# Design review: a nanobody against UPF0301 protein F4039_03150

The starting design was a 118-residue nanobody (VHH) set against a helix and nearby loops of UPF0301 protein F4039_03150, from a Gammaproteobacteria bacterium. All structures and binding changes described here were computed, not measured in the lab.

Target sequence: MLTELNLINQFLVALPVQVNTYFEDTVTFLVHHGDEGSMGFVINRPTPVRIDDVLIQAELTPNTESDAVILEGGPVSRTSPTIIHTDDFNTEGTFEIANDLSCTSELRDGDIMHFLRALAEGKGPTHYLFFLGYAGWAPQQLEDELETNSWITCPADLQILFNEPYESRFQQIVSDIGIDFDRMGPTSGSA

Starting design: QVQLVESGGGLVQPGGSLRLSCAASGFLFILTLMIWVRQAPGKGPEWIAYIFGGGSIYRDDSTKGRFTISRDNAKNTLYLQMTSLKPEDTALYYCARLDSFGDELDYRGPGTQVTVSS

Here is the predicted structure of the unmutated complex.
């Protein structure tokens, strides 16, 4: 049993067994992994909602040139906002994922406005991702799924996390780690 | 102050069409899950369709595709386009916002009456 894995700050790359599930063709970034379960965010499902549009609705002037959008972070609590961001922003809901990388979750309405005002004033985090919803695993669930080849893991790459176009993140990660799907599943071993 | 105000209801003949609107104010509409609900006389509330802030739609099959939910985030407005209306669609239609923690409606509008009759 591989219960000693530390999956915080890892990408989960959906393997072909995920076809026809919510997670088909997804990359999920893990921010929590422990005895109580795991939590992460899908990083390659953009919505058409631009962050600048959110600022305008909040009656703030966008600090422009960004094409950042809200991401659909997962199937759980699809209205709950969470921000993954650089360490140059924090609030009471902020926790560190890794060096220079933090997560701010459980944002209340006032905390959302604090973040949005910080963005508009040029005082927000240097890099960020804005999610609605998240992916969650019960205790031991993710570990069992790894043993049955539902996912492959790799260390998160900040360049991909913050700079790669949303639609190309899956293929870029697959290319970078050189995985061969034909060797990861039953078709490679059982034929 | 959170406020939701529906409009566009009225009397329509069977087979007709209506477009309901819901004007929203007092919150960041663009970040919210919005829903249309109807309640016919003597019946419990029926969830028709809901739409995420990012535009993804989930719809109950009860309307058989005759009703289309949409939103205009720039105008803070939710819509329900109804077509091929039937007498059984007669109900009070209201919009509501889902709270962020529990999948419960945390605010609803007063509703607009739709009556389908010849």
């Amino acid at each position: 049993m591989l219960t000693e894995l530390n999956l915080i700050n890892q990408f989960l790359v959906a393997l072909p067994v995920q076809v026809n599930t919510y997670f088909e063709d997804t990359v999920t970034f893990l921010v929590h992994h422990g005895d109580e379960g795991s939590m992460g965010f899908v990083i390659n499902r953009p919505t058409p909602v631009r962050i600048d549009d959110v600022l305008i609705q909040a009656e703030l002037t966008p600090n422009t040139e960004s094409d950042a959008v809200i991401l659909e972070g997962g199937p759980v609590s699809r209205t709950s906002p969470t921000i993954i961001h650089t360490d140059d922003f924090n609030t009471e809901g902020t926790f560190e994922i890794a060096n220079d990388l933090s997560c701010t979750s459980e944002l209340r309405d006032g905390d959302i406005m604090h973040f949005l005002r910080a963005l508009a004033e040029g005082k927000g985090p240097t890099h960020y991702l804005f999610f609605l919803g998240y992916a969650g695993w019960a205790p031991q669930q993710l570990e069992d799924e790894l043993e049955t080849n539902s996912w492959i893991t790799c260390p998160a790459d900040l360049q991909i996390l913050f700079n790669e176009p949303y639609e190309s993140r899956f293929q870029q990660i697959v290319s970078d780690i050189g995985i061969d799907f034909d060797r990861m599943g039953p078709t490679s071993g059982s034929a | 102050q959170v406020q939701l105000v529906e409009s566009g209801g009225g009397l329509v003949q069977p087979g007709g069409s209506l477009r309901l609107s819901c004007a929203a104010s007092g919150f960041l509409f663009i970040l919210t899950l919005m829903i249309w609900v109807r309640q016919a006389p003597g019946k419990g509330p029926e969830w028709i369709a809901y739409i995420f802030g990012g535009g993804s739609i989930y719809r109950d099959d009860s309307t058989k595709g005759r009703f289309t939910i949409s939103r205009d985030n720039a105008k803070n407005t939710l819509y329900l386009q109804m077509t091929s209306l039937k007498p059984e669609d007669t109900a009070l239609y209201y919009c509501a916002r889902l709270d962020s923690f529990g999948d419960e409606l945390d605010y609803r509008g007063p509703g607009t009456q739709v009556t389908v009759s010849s």

Numbering runs sequentially along each chain rather than by an antibody scheme.

CDR1 supplied most of the starting interface. Binder L28 rested on target Q57 and A58, binder I30 lay across target V49, D53, V54 and Q57, and binder L31 met target V54 and F130. Target Q57 also formed backbone hydrogen bonds with binder F29, I30 and N73, and a further hydrogen bond with binder N76. Along a target loop, binder L33 contacted T79, F52 leaned on R78, and S100 made a backbone hydrogen bond to S80.

## 1. G54A and F101D

Following G54A and F101D, predicted binding to the target was enhanced. In CDR2, G54 had only grazed target T47, P48 and V49, whereas alanine settled against T47. In CDR3, F101 had no stable partner, whereas aspartate hydrogen-bonded to the backbone and side chain of target S77. Binder F52 also gained contact with target T79.

A methyl group suits threonine and a carboxylate suits serine, so either edit could have contributed. Both entered the template, the running best on which each later trial was built.

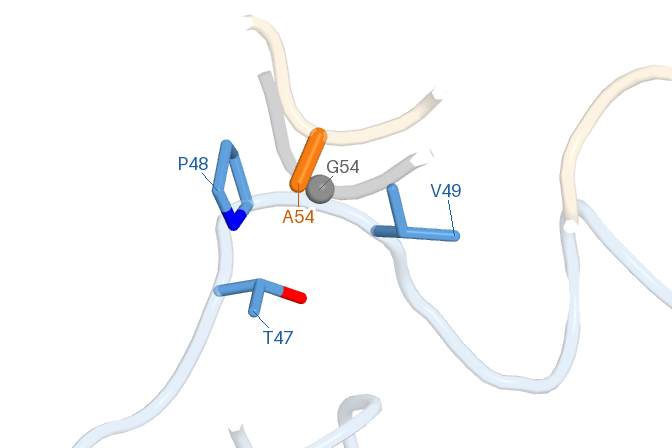
G54A beside target T47, P48 and V49, with the old side chain in gray, the new one in orange and target residues in blue. Here and below, any dashes link polar atoms that lie close in one sampled model; some don't hold up in repeat predictions, and the text doesn't count them.

## 2. L28R

L28R was predicted to render the binder far less potent at binding the target than the template. The CDR1 leucine had covered Q57 and A58 on the target helix; with arginine, the binder could not be placed reliably. A long, charged side chain is probably a poor match for the small nonpolar surface at A58. The edit was dropped.

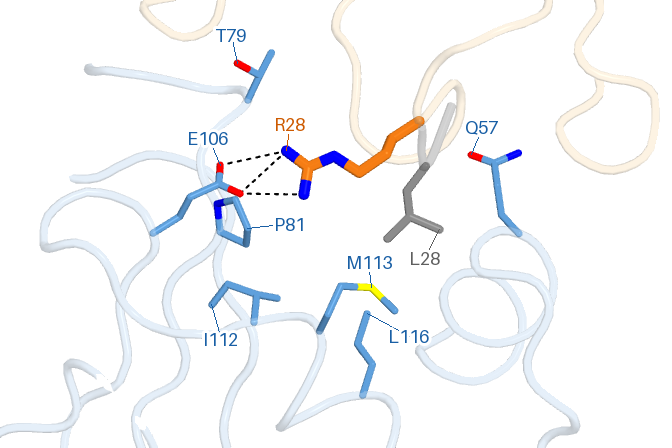
L28R with target residues including Q57, M113 and L116.

## 3. R97Y

As a result of R97Y, much of the computed affinity toward the target was lost. R97, at the base of CDR3, had made no persistent target contact, yet the tyrosine variant had no dependable binding arrangement. The contacts do not explain this, although arginine may have supported the loop's shape. R97 stayed.

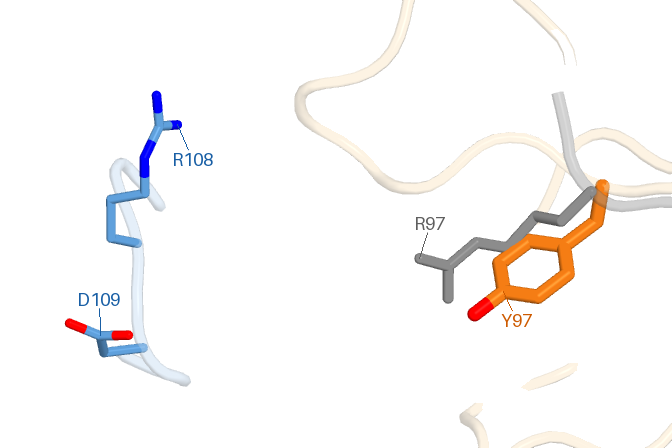
R97Y with target R108 and D109.

## 4. F29R

Once F29R was made, the binder was expected to grip the target far more loosely than the template did. F29 in CDR1 had made a backbone hydrogen bond to target Q57, and no convincing complex emerged after the edit. Since arginine has the same backbone, the aromatic ring may have mattered for holding CDR1 in shape. The template kept F29.

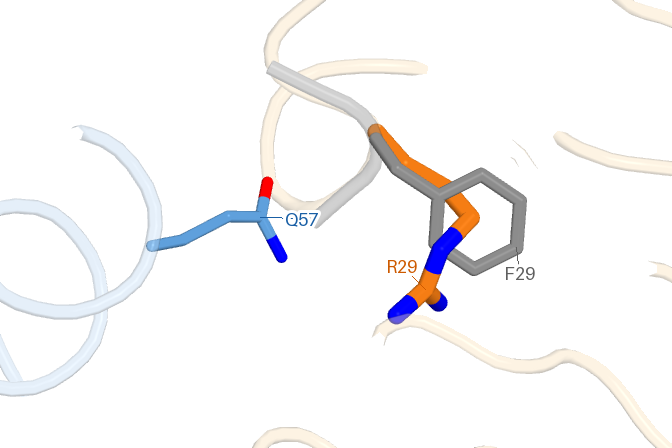
F29R with target Q57.

## 5. I30M and S100L

Together, I30M and S100L were strongly detrimental to predicted binding. Binder I30 had fitted against target V49, D53, V54 and Q57, while S100 in CDR3 had touched target S77 and bonded backbone to backbone with R78. The variant's position on the target was uncertain. Flexible methionine may have fitted less well than branched isoleucine, or leucine may have crowded a polar loop, but the effects could not be separated. Neither edit was kept.

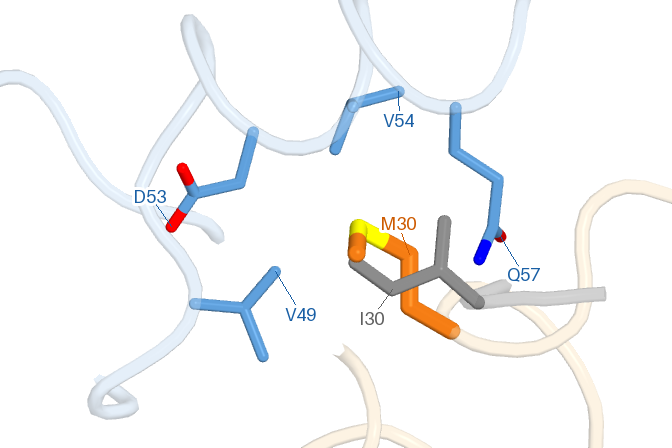
I30M with target V49, D53, V54 and Q57.

## 6. I30P

Introduced into the template, I30P produced a large loss in modelled binding. Besides its nonpolar contacts, I30 had made a backbone hydrogen bond to target Q57, and the proline variant yielded no trustworthy complex. Proline lacks an amide hydrogen and restricts the backbone, so it plausibly disturbed both bonding and fit at the helix. I30 was retained.

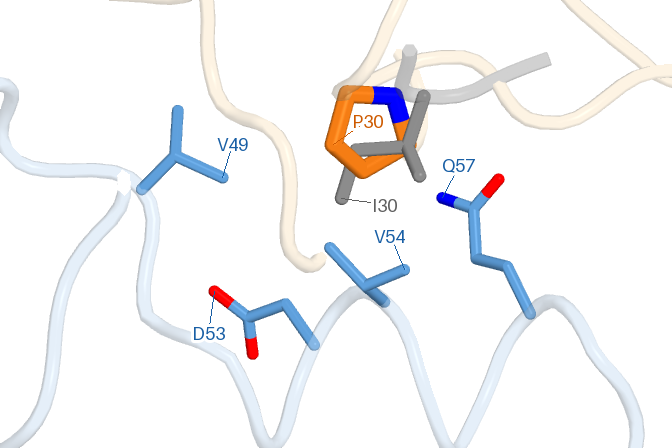
I30P with target V49, D53, V54 and Q57.

## 7. A54D

Following A54D, computed binding to the target was enhanced. Alanine at this CDR2 position had contacted target T47; aspartate kept that contact and extended it to P48. It also came close to the like-charged target E72, which would ordinarily be unfavorable. The broader contact may have outweighed the repulsion. D54 joined the template.

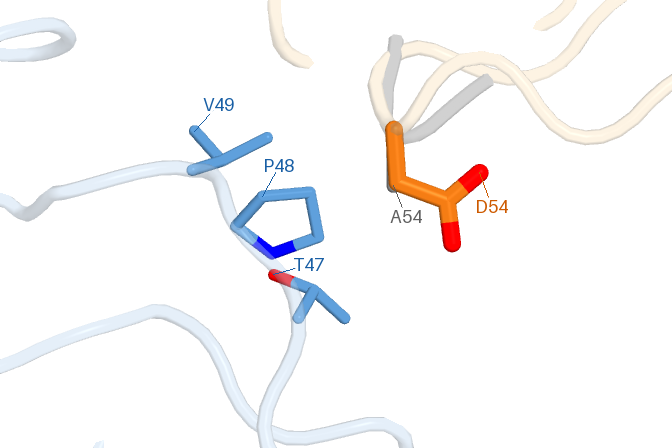
A54D with target T47, P48 and V49.

## 8. F29Q

F29Q was predicted to leave the binder less potent at binding the target than the template. The backbone hydrogen bond to target Q57 survived, binder N76 gained packing against Q57, and binder R97 formed a salt bridge with target D109. These contacts do not account for the decline. Taken with F29R, it suggested a structural role for the ring that polar side chains could not fill. The edit was set aside.

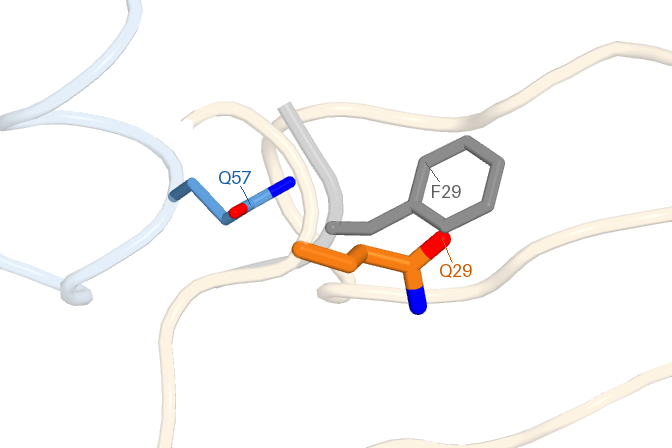
F29Q with target Q57.

## 9. L33Q

As a result of L33Q, predicted affinity toward the target fell. Leucine and glutamine alike only brushed target T79 from this CDR1 position, so the contacts offer little explanation. A nonpolar side chain may sit better among the surrounding binder residues. The template was unchanged.

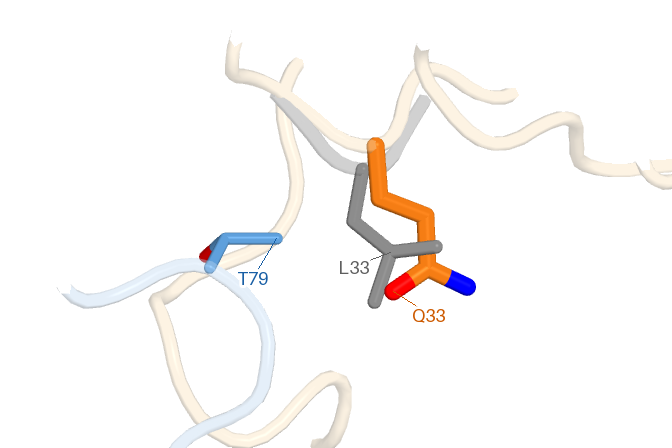
L33Q with target T79.

## 10. G53Q and S100T

Once G53Q and S100T were made, the modelled grip on the target was looser than the template's. In CDR2, G53 had skimmed target V49, while glutamine reached target L132. In CDR3, S100 had contacted target S77 and hydrogen-bonded with the R78 backbone and with S80. Threonine instead made a backbone hydrogen bond to target T79, as did binder D99.

Threonine's extra methyl may have shifted CDR3 along the target loop, or CDR2 may have needed glycine's flexibility. Neither edit was tested alone, and neither was carried forward.

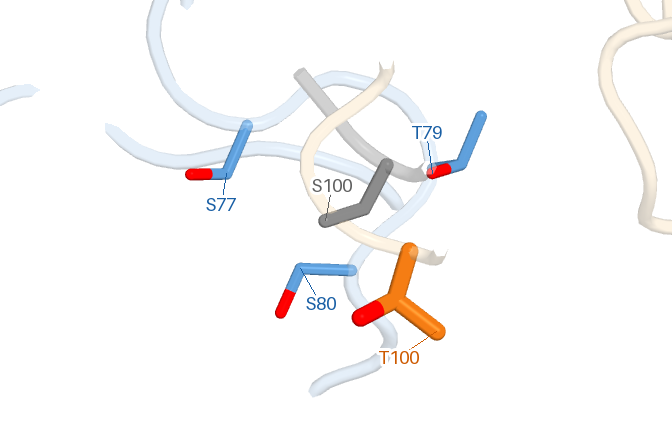
S100T with target S77, T79 and S80.

## 11. L28R

L28R, now tried on the template carrying D54, was severely detrimental to computed binding. Leucine had still rested on target Q57 and A58, and arginine again left the binder without a reliable placement. The improvement in CDR2 apparently did not relax the need for this helix contact. L28 stayed.

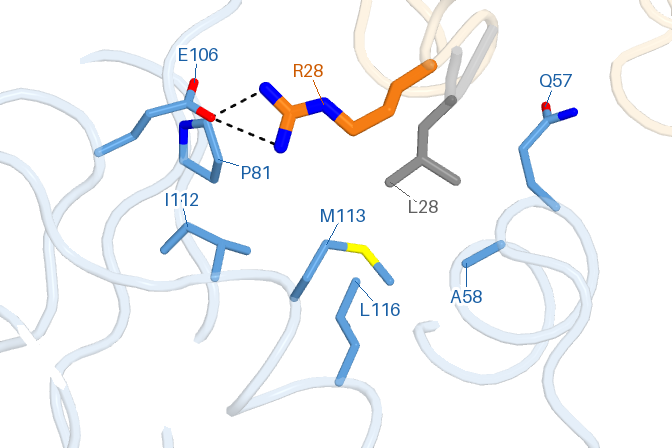
L28R with target residues including Q57, A58, M113 and L116.

## 12. F52H

Introduced into the template, F52H produced a gain in predicted binding. The CDR2 phenylalanine had lain against target R78 and T79. Histidine stayed against R78 and added a hydrogen bond to its backbone. Elsewhere, binder L31 gained packing with target L132 and binder L33 with target T79, while binder D54 lost its contact with target P48.

The smaller, polar ring probably suited this loop because it could both pack and satisfy a backbone group. H52 was carried forward.

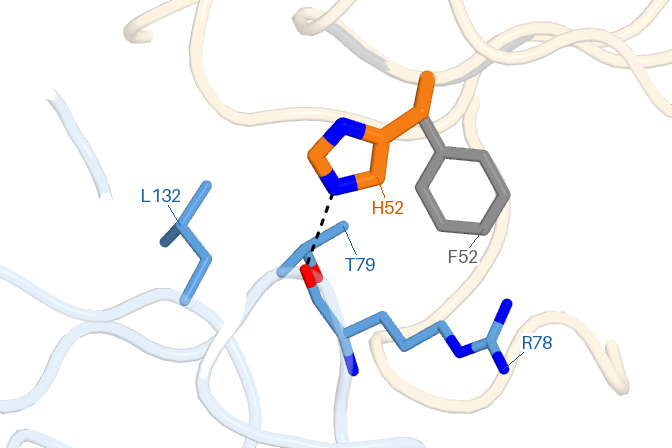
F52H with target R78, T79 and L132.

## 13. H52Y and S56T

Following H52Y and S56T, modelled binding to the target was reduced. Tyrosine lay on target R78 and T79 as phenylalanine had, without histidine's hydrogen bond. Binder D54 regained target P48, and binder L33 lost its packing with T79. Position 56 in CDR2 made no lasting target contact as either residue. This reversal pointed toward the larger ring, although an effect of S56T could not be excluded. Both edits were dropped.

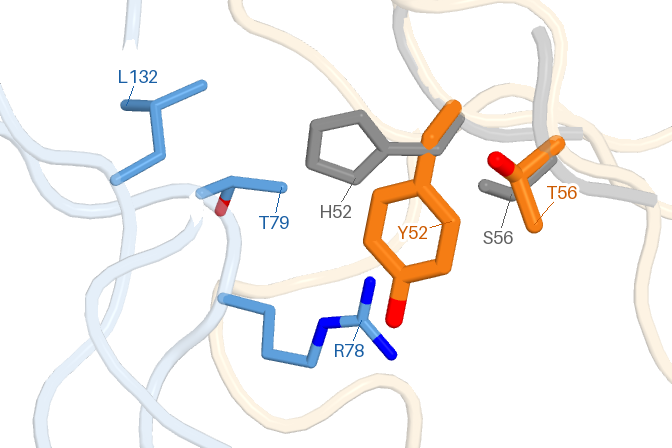
H52Y and S56T with target R78, T79 and L132.

## 14. F27G and L31D

F27G and L31D were expected to render the binder far less potent at binding the target than the template. In CDR1, F27 had made only glancing contact with target Q57, while L31 had nestled against target V54 and L132. No credible arrangement was found for the variant. Burying a charge on that nonpolar patch would probably be costly, but glycine could also have loosened the loop. Neither edit was adopted.

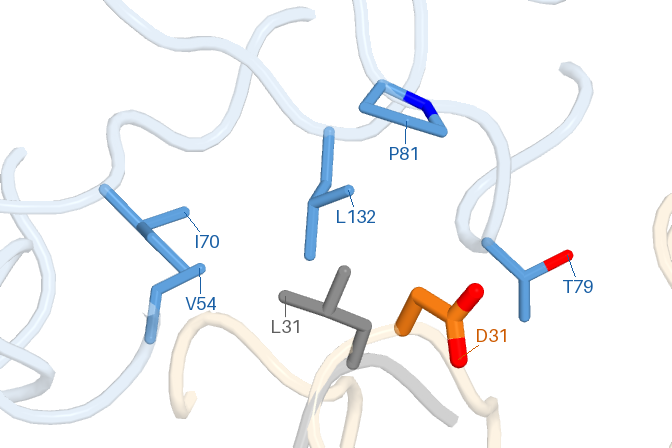
L31D with target V54, I70, T79, P81 and L132.

## 15. L33E

As a result of L33E, computed affinity toward the target declined. Glutamate preserved leucine's contact with target T79 and added a salt bridge to R78, but binder D101 lost its hydrogen bond to the target S77 backbone. Together with L33Q, this suggested that position 33 preferred a nonpolar side chain even with an opposite charge in reach. L33 remained.

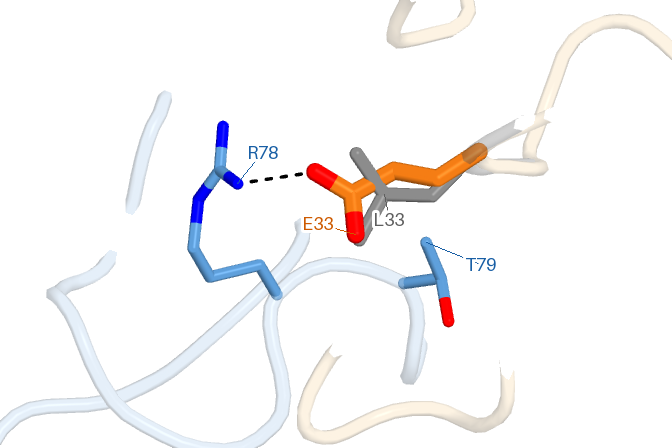
L33E with target R78 and T79.

## The best design and what the target wants

The best design came from trial 12. It carried F52H, G54D and F101D relative to the start, and its predicted binding was far better, with a confidently modelled interface.

Final design: QVQLVESGGGLVQPGGSLRLSCAASGFLFILTLMIWVRQAPGKGPEWIAYIHGDGSIYRDDSTKGRFTISRDNAKNTLYLQMTSLKPEDTALYYCARLDSDGDELDYRGPGTQVTVSS

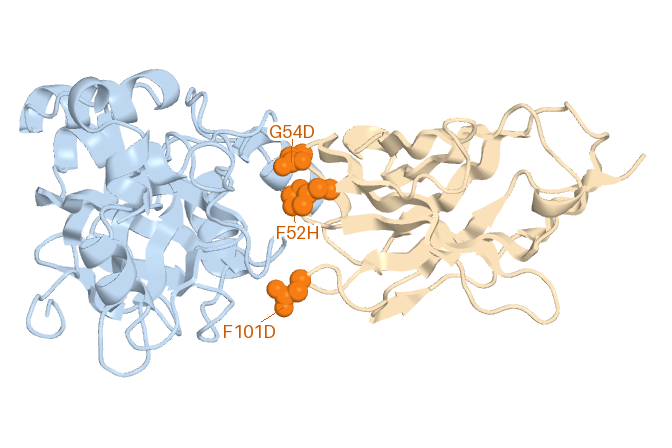
The final complex, with the target in pale blue, the binder in pale orange and side chains that differ from the start as orange spheres.

The predictions favor a nonpolar CDR1: L28, I30 and L31 against the target surface around V54, A58 and L132, and L33 beside target T79. Binder F29, I30, N73 and N76 hold target Q57 through hydrogen bonds. Along the target's S77 to S80 loop, they favor compact polar residues, namely binder H52, S100 and D101, though the last two were never changed alone. Binder Y58 adds a hydrogen bond to target R78, and binder position 54 does better with aspartate than alanine beside target T47.

The predictions disfavor arginine at binder position 28, polar replacements at 29 or 33, proline at 30 and tyrosine at 97. Paired edits also caution against a charge at 31, a larger ring at 52 and extra bulk at 100.